User: The target is a bacterial IS5 family transposase: MNRKSYPTDLNNAEWEFLEPYFIVSYAKGGRPPKYSKRELINAVLYILRTGCQWRCLPHDFPNWKTVYYQFTRWKKQNLFEHINHELITFIRTGIGKDQPSVGIIDSQSVKKVEVRGIGGYDPVKKINGRKRHILVDNNGFLLKCYIGPANENDRTGAIKLFANTAVNIKRVYADMGYTAHRLRDYILNNYQIELDVIKRPRKYYYALPDAPPLYMESGFKLLPKRWIVERTFVWLGRSRRLSKEYEGSIEVSQSLVYLAMCKLMCRRLAK

The starting design is a 74-residue minibinder: MLAYFFALLSDNSPEGKEFREELERVKKESGGKQNIKELRKLMRKAKDIIKKRGQEKYLEEYMKTKLKKYRKRR

This is the structural model for those sequences.
Amino acid sequence: MNRKSYPTDLNNAEWEFLEPYFIVSYAKGGRPPKYSKRELINAVLYILRTGCQWRCLPHDFPNWKTVYYQFTRWKKQNLFEHINHELITFIRTGIGKDQPSVGIIDSQSVKKVEVRGIGGYDPVKKINGRKRHILVDNNGFLLKCYIGPANENDRTGAIKLFANTAVNIKRVYADMGYTAHRLRDYILNNYQIELDVIKRPRKYYYALPDAPPLYMESGFKLLPKRWIVERTFVWLGRSRRLSKEYEGSIEVSQSLVYLAMCKLMCRRLAK
Amino acid sequence: MLAYFFALLSDNSPEGKEFREELERVKKESGGKQNIKELRKLMRKAKDIIKKRGQEKYLEEYMKTKLKKYRKRR
């Protein structure tokens, strides 16, 4: 029986892009699936956008236990990270660029609700919860995500973000909070990636009225790159389920982050 | 259809080579400008080629291989 559509549902064009990733072969030992994969992902997208608890999923969706178990299977497969990567590659192919050459790294401290799971206190931001470390391309699309406790410093989190990473970028931009020989050496030696820590412009650069500002071009380049990664955090914040850390498992939280980015990119491709 | 696009791009057959050449022509005509409509046509072509050759198992194997890459290192 057809239900009334929600604004969070995949439309036909968005589903057209994604359907093959959700093909399931249960030729062995299982009964036929009761629910289409399209309906199961629509339920997860509803939770992601609205922030609704898993158990409170509206009854016109598949049963919440079925939805959660299917999501757990997708999480174990790293399916949304894979889809995210292929969406980025497809978009870049369409603009004549096959792989990103530049990345931008940052982190955001996010308050964790009272739920069991990894957490910590960020004394600088005065936030008790987790820290989302992200690497994005020059369009702000997410290349990699690592979520850890909020008391883990940015440089340690960055090393973990790069661990087991197969991104094919040559340069990473970061703010001064990432100044560390250990981080620079790690990504250079293991991935041949140069770390470029963007310094704050000096206030003296306006001293000569008839000369161009000494740091204008550097500050201008810094502003666009910082804006790119801050915009990605804004995009993630549009999903109410990501406004705080509601998940007990950081792996569940990371999967929801990738799914949010998949939905964003699918929406743009479908227009 | 997106998985069909990438599966054919990585295919070593003459059809894969021809598909990569077609993609390069589309990229040149767009001048670097995104052309989703033309890319959708290429996705449909890739789906048709893979299905016509009875290679749905090829797509499943492609996806299985790609998901292995994300288990530990991604």

Where does it sit?

Model: On a mostly helical surface. Binder helix 1 sets Leu2 among target Tyr21, Glu86, Leu87 and Phe90. Helices 2 and 3 cover target Phe17, Phe90 and Thr93, while helix 4 and the tail run past target His82. All structures and outcomes here are computed predictions, with nothing measured in a lab.

User: Does binding survive the binder mutations Y4L/Q34W intact?

Model: No, it is predicted to weaken. Binder Tyr4 rests on target Pro20, a contact leucine does not keep, and Trp34 retains target Gly94 but loses Ile95. Aromatic rings often stack well on proline, though either mutation could be responsible. The starting design remains the current lead.

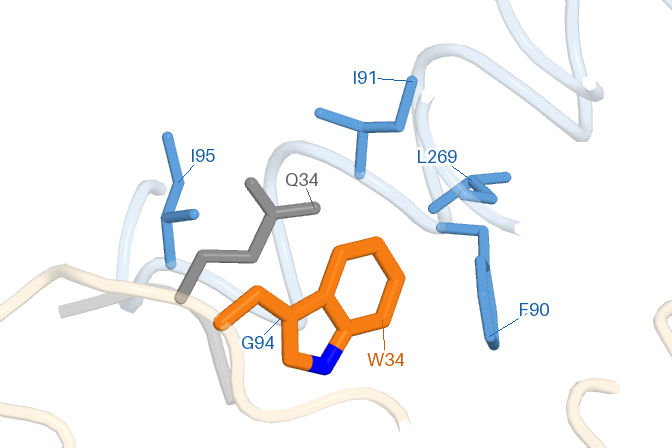
Q34W near target Gly94 and Ile95, with the old side chain gray, the new one orange and target residues blue. In every panel, a dashed line is a polar contact in that particular model; the text follows the consensus of the predictions, so the two can differ.

User: Imagine a mutant differing from the current lead only by L2K/L23A. How does its affinity compare?

Model: Predicted affinity is far lower, and no reliable pose emerges. Lysine would put a charge in binder Leu2's largely hydrophobic pocket, and alanine shortens a side chain that meets target Thr93. Burying the charge is a plausible cause, but the two effects are not separated.

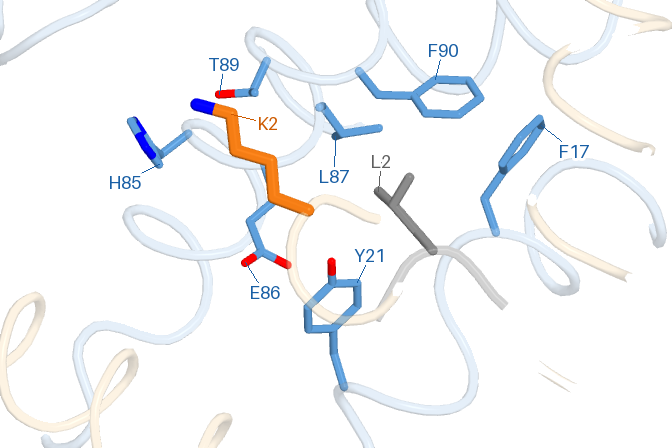
L2K laid onto the earlier design's pose, among target Phe17, Tyr21, Leu87 and Phe90.

User: Does G32L/L59V cost us anything in binding?

Model: No, predicted binding holds about level. Binder Gly32 only grazes target Ile95, whereas Leu32 reaches Asn139 and Phe141, and Val59 gives up a faint contact with target Pro20. The binder also shifts, and Leu2 loses its backbone hydrogen bond to target Phe17, so gains and losses may cancel. Neither mutation is kept.

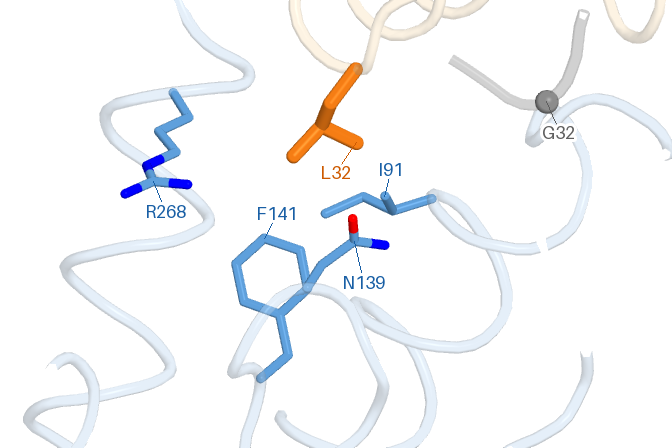
G32L near target Asn139 and Phe141, with the old binder laid onto the new pose.

User: Does the R71E mutant lose affinity?

Model: No, modelled affinity is preserved. Arginine and glutamate alike only brush target Asn78, which may be why reversing the charge matters little. The current lead stays.

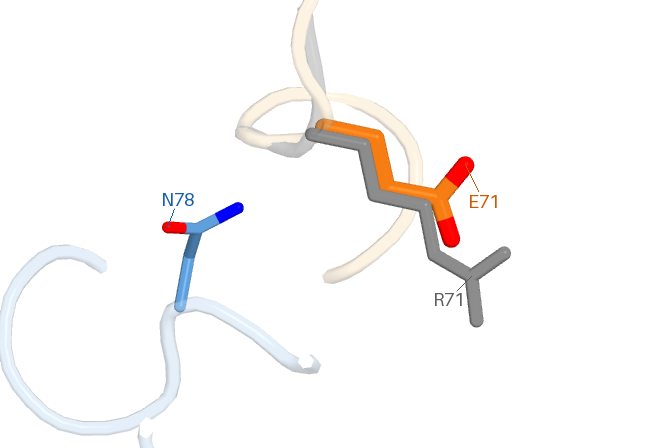
R71E beside target Asn78.

User: Does binding survive K66W/R71F intact?

Model: Yes, and it is predicted to improve, making this the current lead. Binder Lys66 lies against target His82, while tryptophan's broad ring covers both His82 and His85. Phe71 only skims target Asn78 and Asn164, so Trp66 seems the likelier contributor, though it is not tested alone.

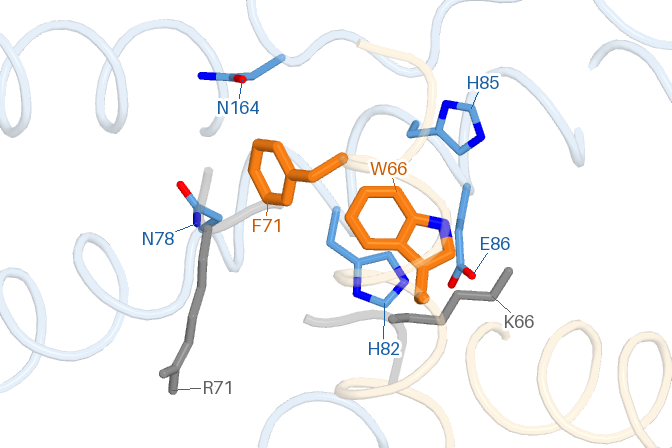
K66W/R71F with target Asn78, His82, His85 and Asn164.

User: Suppose the current lead changes only by L2M/E56D. How does affinity compare?

Model: It is predicted to be far lower, with no dependable placement of the binder. Methionine replaces the branched Leu2 in its pocket, and aspartate shortens binder Glu56, which lies against target Ile23 and Ser25. Without a pose, contacts cannot tell which matters.

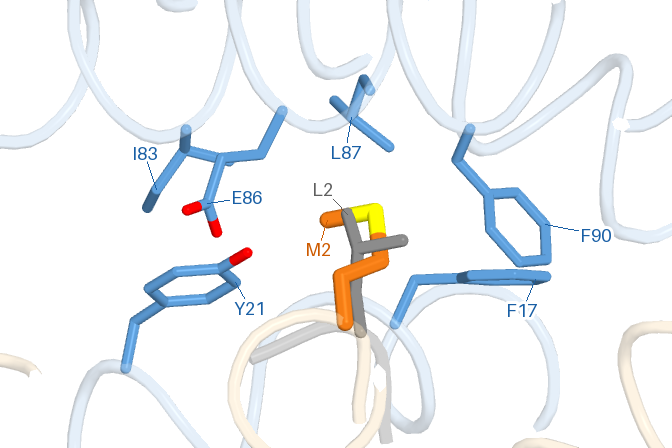
L2M with target Phe17, Tyr21, Leu87 and Phe90.

User: Does Y62I cost us any binding?

Model: Yes, computed binding drops. Binder Tyr62 leans on target Glu86 and hydrogen-bonds to it. Isoleucine, shorter and lacking a hydroxyl, makes no lasting contact, and the pose moves. This position appears to need tyrosine's reach, its polar tip or both.

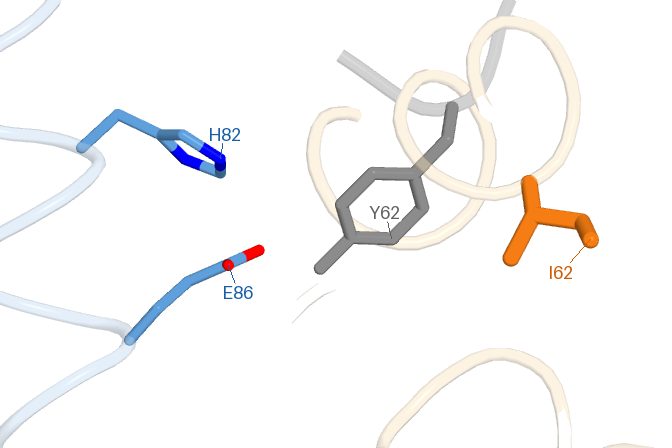
Y62I beside target His82 and Glu86.

User: Does the A3M mutant lose affinity?

Model: No, it gains predicted affinity and becomes the current lead. Binder Met3 keeps alanine's contacts with target Pro20 and Tyr21 and extends to Val24, which binder Met63 now meets too. The longer, flexible side chain probably fills hydrophobic space that alanine leaves open.

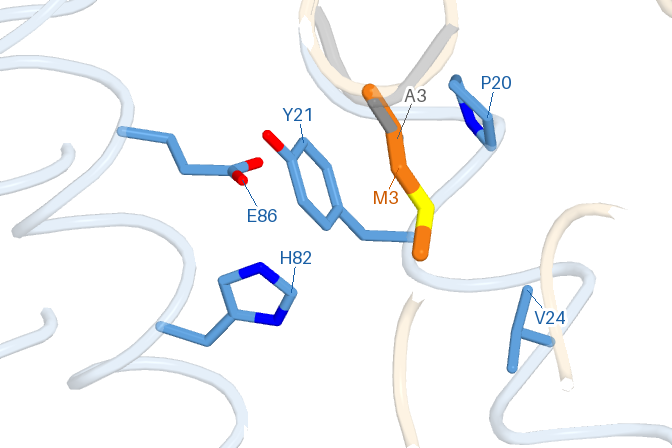
A3M with target Pro20, Tyr21 and Val24.

User: Does binding come through E38Q/M43A intact?

Model: No, it weakens in the prediction. Binder position 38 has no stable contact either way, while Ala43 gives up methionine's packing against target Phe17 and Phe90. Uncovering those rings may be the cost in this background, although E38Q cannot be excluded.

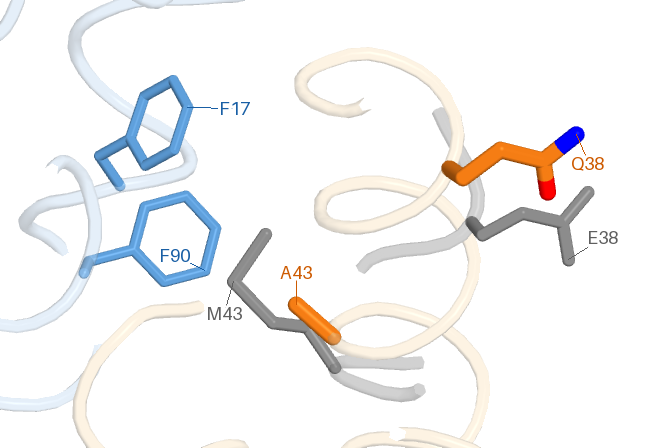
E38Q/M43A with target Phe17 and Phe90.

User: Picture the current lead with only F6V/M63G added. How does its affinity compare?

Model: Modelled affinity is far lower. Binder Phe6 spans target Glu86, Thr89 and Phe90, but valine keeps only Glu86, and Gly63 nearly loses target Val24. The pose shifts, perhaps because two large side chains shrink with nothing to compensate.

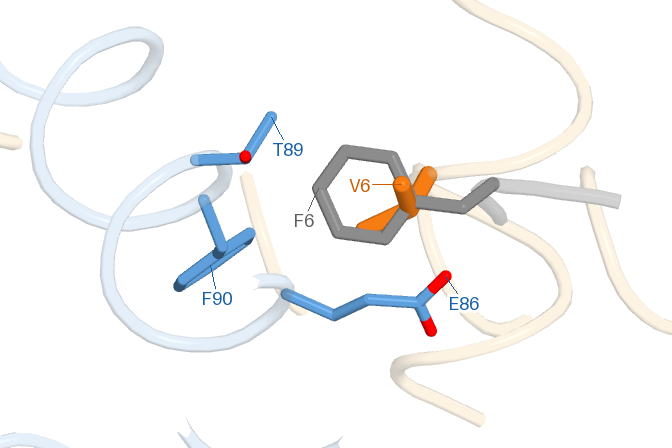
F6V beside target Glu86, Thr89 and Phe90.

User: Is there a binding cost to Q34K/Y70N?

Model: Yes, some predicted binding is lost. Binder Tyr70 hydrogen-bonds to target Glu81 and lies against His85 and Thr165, whereas asparagine merely grazes the target's Asn164 to Ala166 stretch. Binder position 34 hardly meets target Gly94 in either form, so the missing ring is the likelier cause.

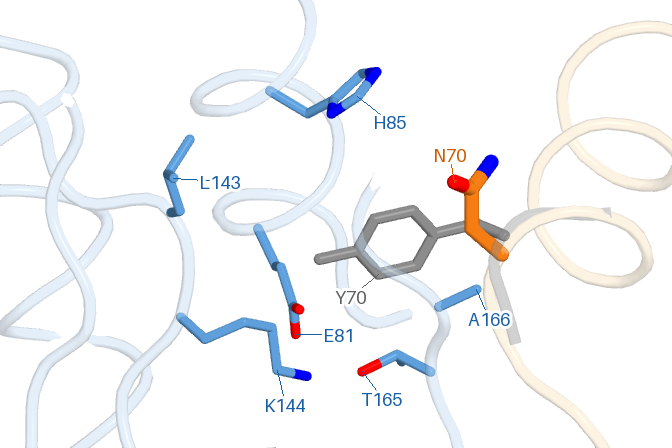
Y70N with target Glu81, His85, Thr165 and Ala166.

User: Does the F6V/L39M/M63G mutant lose affinity?

Model: No, it is predicted to gain, and all three mutations enter the current lead. Binder Met39 keeps target Phe90 and trades Thr93 for Gly94. In the shifted pose, binder Phe5 reaches target Thr93 and binder Ile36 reaches target Leu269. Only L39M separates this mutant from F6V/M63G, so it accounts for the reversal in this background, possibly because flexible methionine suits the new seating.

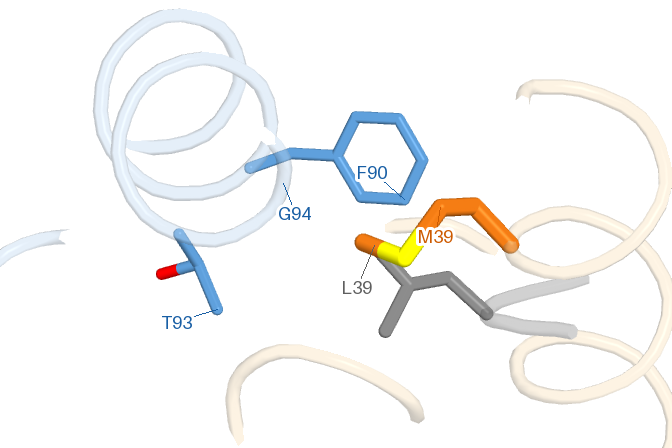
L39M with target Phe90, Thr93 and Gly94.

User: Does binding survive R40L/M43A intact?

Model: Yes, and computed binding improves, so both are carried forward. Binder Leu40 meets target Phe17 as arginine does, while Ala43 largely withdraws from target Phe17 and Phe90. Binder Met1 now covers Phe17 as well, and binder Lys47 forms a salt bridge with target Glu16. Nonpolar cover from Leu40 and Met1 may make Met43 dispensable here.

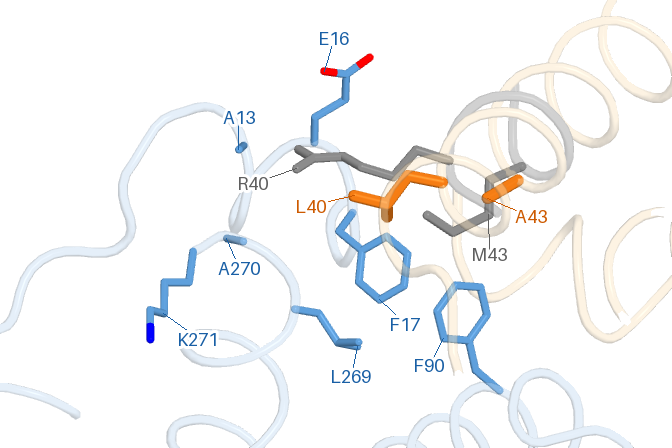
R40L/M43A near target Glu16, Phe17, Phe90 and Leu269.

User: Imagine Q34L/L67E as the only difference from the current lead. How does affinity compare?

Model: Expected affinity is higher, and this becomes the current lead. Binder Leu34 stays against target Gly94, exchanging glutamine's hydrogen bond to the target Ile91 backbone for one between its own backbone and Gly94. Binder Glu67 settles against target Gln77, which leucine scarcely reaches, and may suit that polar neighbor better. Either mutation could supply the gain.

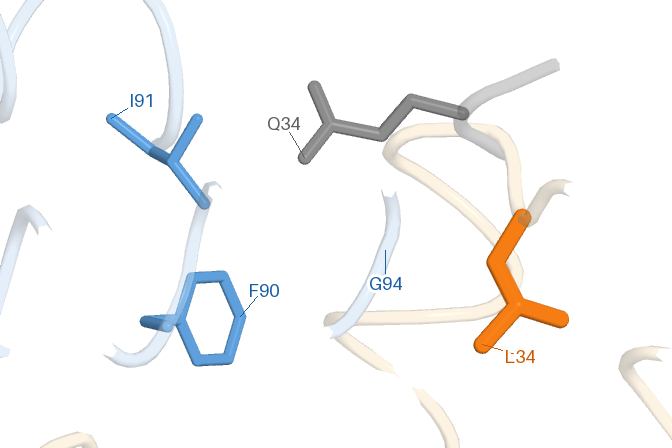
Q34L beside target Phe90, Ile91 and Gly94.

User: Does E67L/F71L cost us anything?

Model: Yes, predicted binding falls. Binder Glu67 contacts target Gln77, and Phe71 by now rests on target Asn78 and Glu81. Neither leucine holds a contact, suggesting that hydrophobicity alone is not enough along this polar edge.

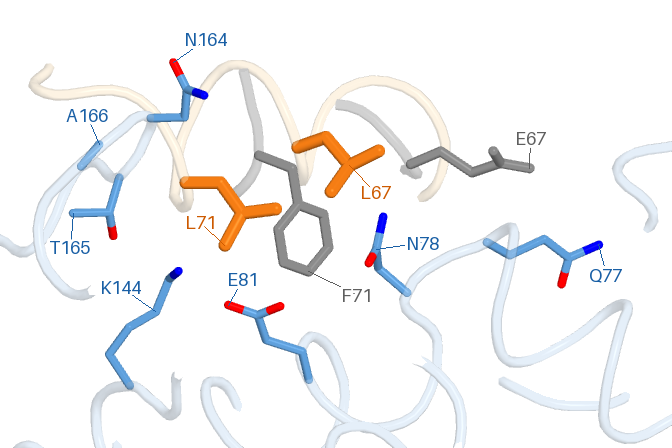
E67L/F71L with target Gln77, Asn78 and Glu81.

User: Does the L2M/K72L mutant lose affinity?

Model: Yes, modelled affinity is lost. Binder Met2 stays in the pocket but lacks leucine's packing and backbone hydrogen bond with target Phe17. Leu72 loses only glancing contacts with target Asn164 and Thr165. Both mutants containing L2M fare worse, which points to leucine's shape, though neither isolates it.

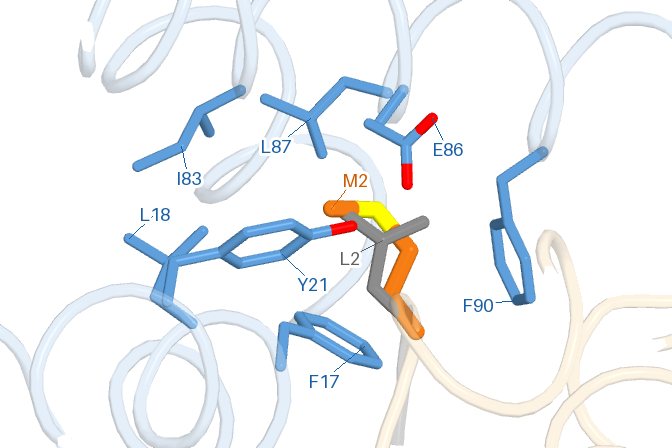
L2M among target Phe17, Tyr21, Glu86, Leu87 and Phe90.

User: Does binding survive M3I/W66K intact?

Model: No, it is predicted to weaken sharply, and the pose shifts. Binder Ile3 keeps target Pro20 and Tyr21 but misses Val24. Binder Trp66 spans target Val24, Ser25, Gln77, Leu79 and His82, whereas lysine just brushes His82. Losing that bridge probably matters most, but both mutations remove packing.

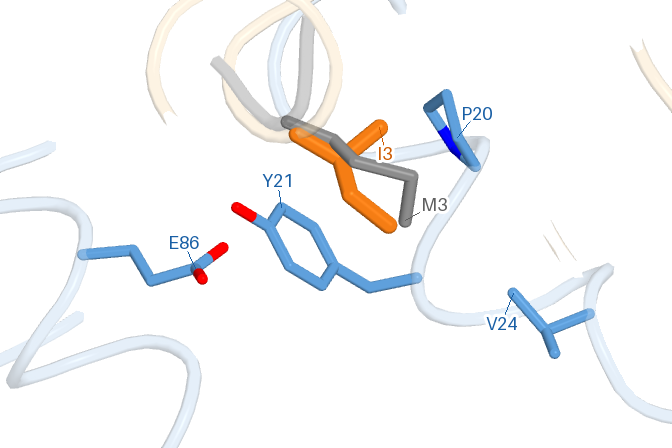
M3I with target Pro20, Tyr21 and Val24.

User: Which design comes out best overall?

Model: The one carrying A3M/F6V/Q34L/L39M/R40L/M43A/M63G/K66W/L67E/R71F, which has a confidently modelled interface and is predicted to bind far better than the start.

Its sequence is: MLMYFVALLSDNSPEGKEFREELERVKKESGGKLNIKEMLKLARKAKDIIKKRGQEKYLEEYGKTWEKKYFKRR

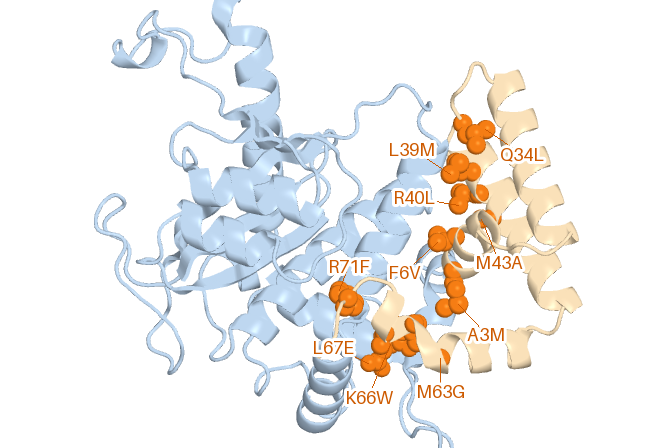
The final complex, with the target pale blue, the binder pale orange and side chains that differ from the start as orange spheres.

User: What does this target want from a binder?

Model: The predictions favor a hydrophobic center, with leucine at binder position 2 between target Phe17, Tyr21, Leu87 and Phe90, and methionine at 3 reaching target Val24. Beside these, binder Met39 and Leu40 cover target Phe90 and Phe17.

Around target His82 and Glu86, they favor large aromatics: binder Tyr62 and Tyr70, which also form hydrogen bonds, and the broad Trp66. Binder Leu34, Glu67 and Phe71 suit the edges, although each arrives with another mutation.

They disfavor lysine or methionine at position 2, replacing the aromatics at 62, 66 and 70, and trimming packed side chains without compensation. Context matters here: F6V/M63G comes out ahead only alongside L39M, and M43A only alongside R40L.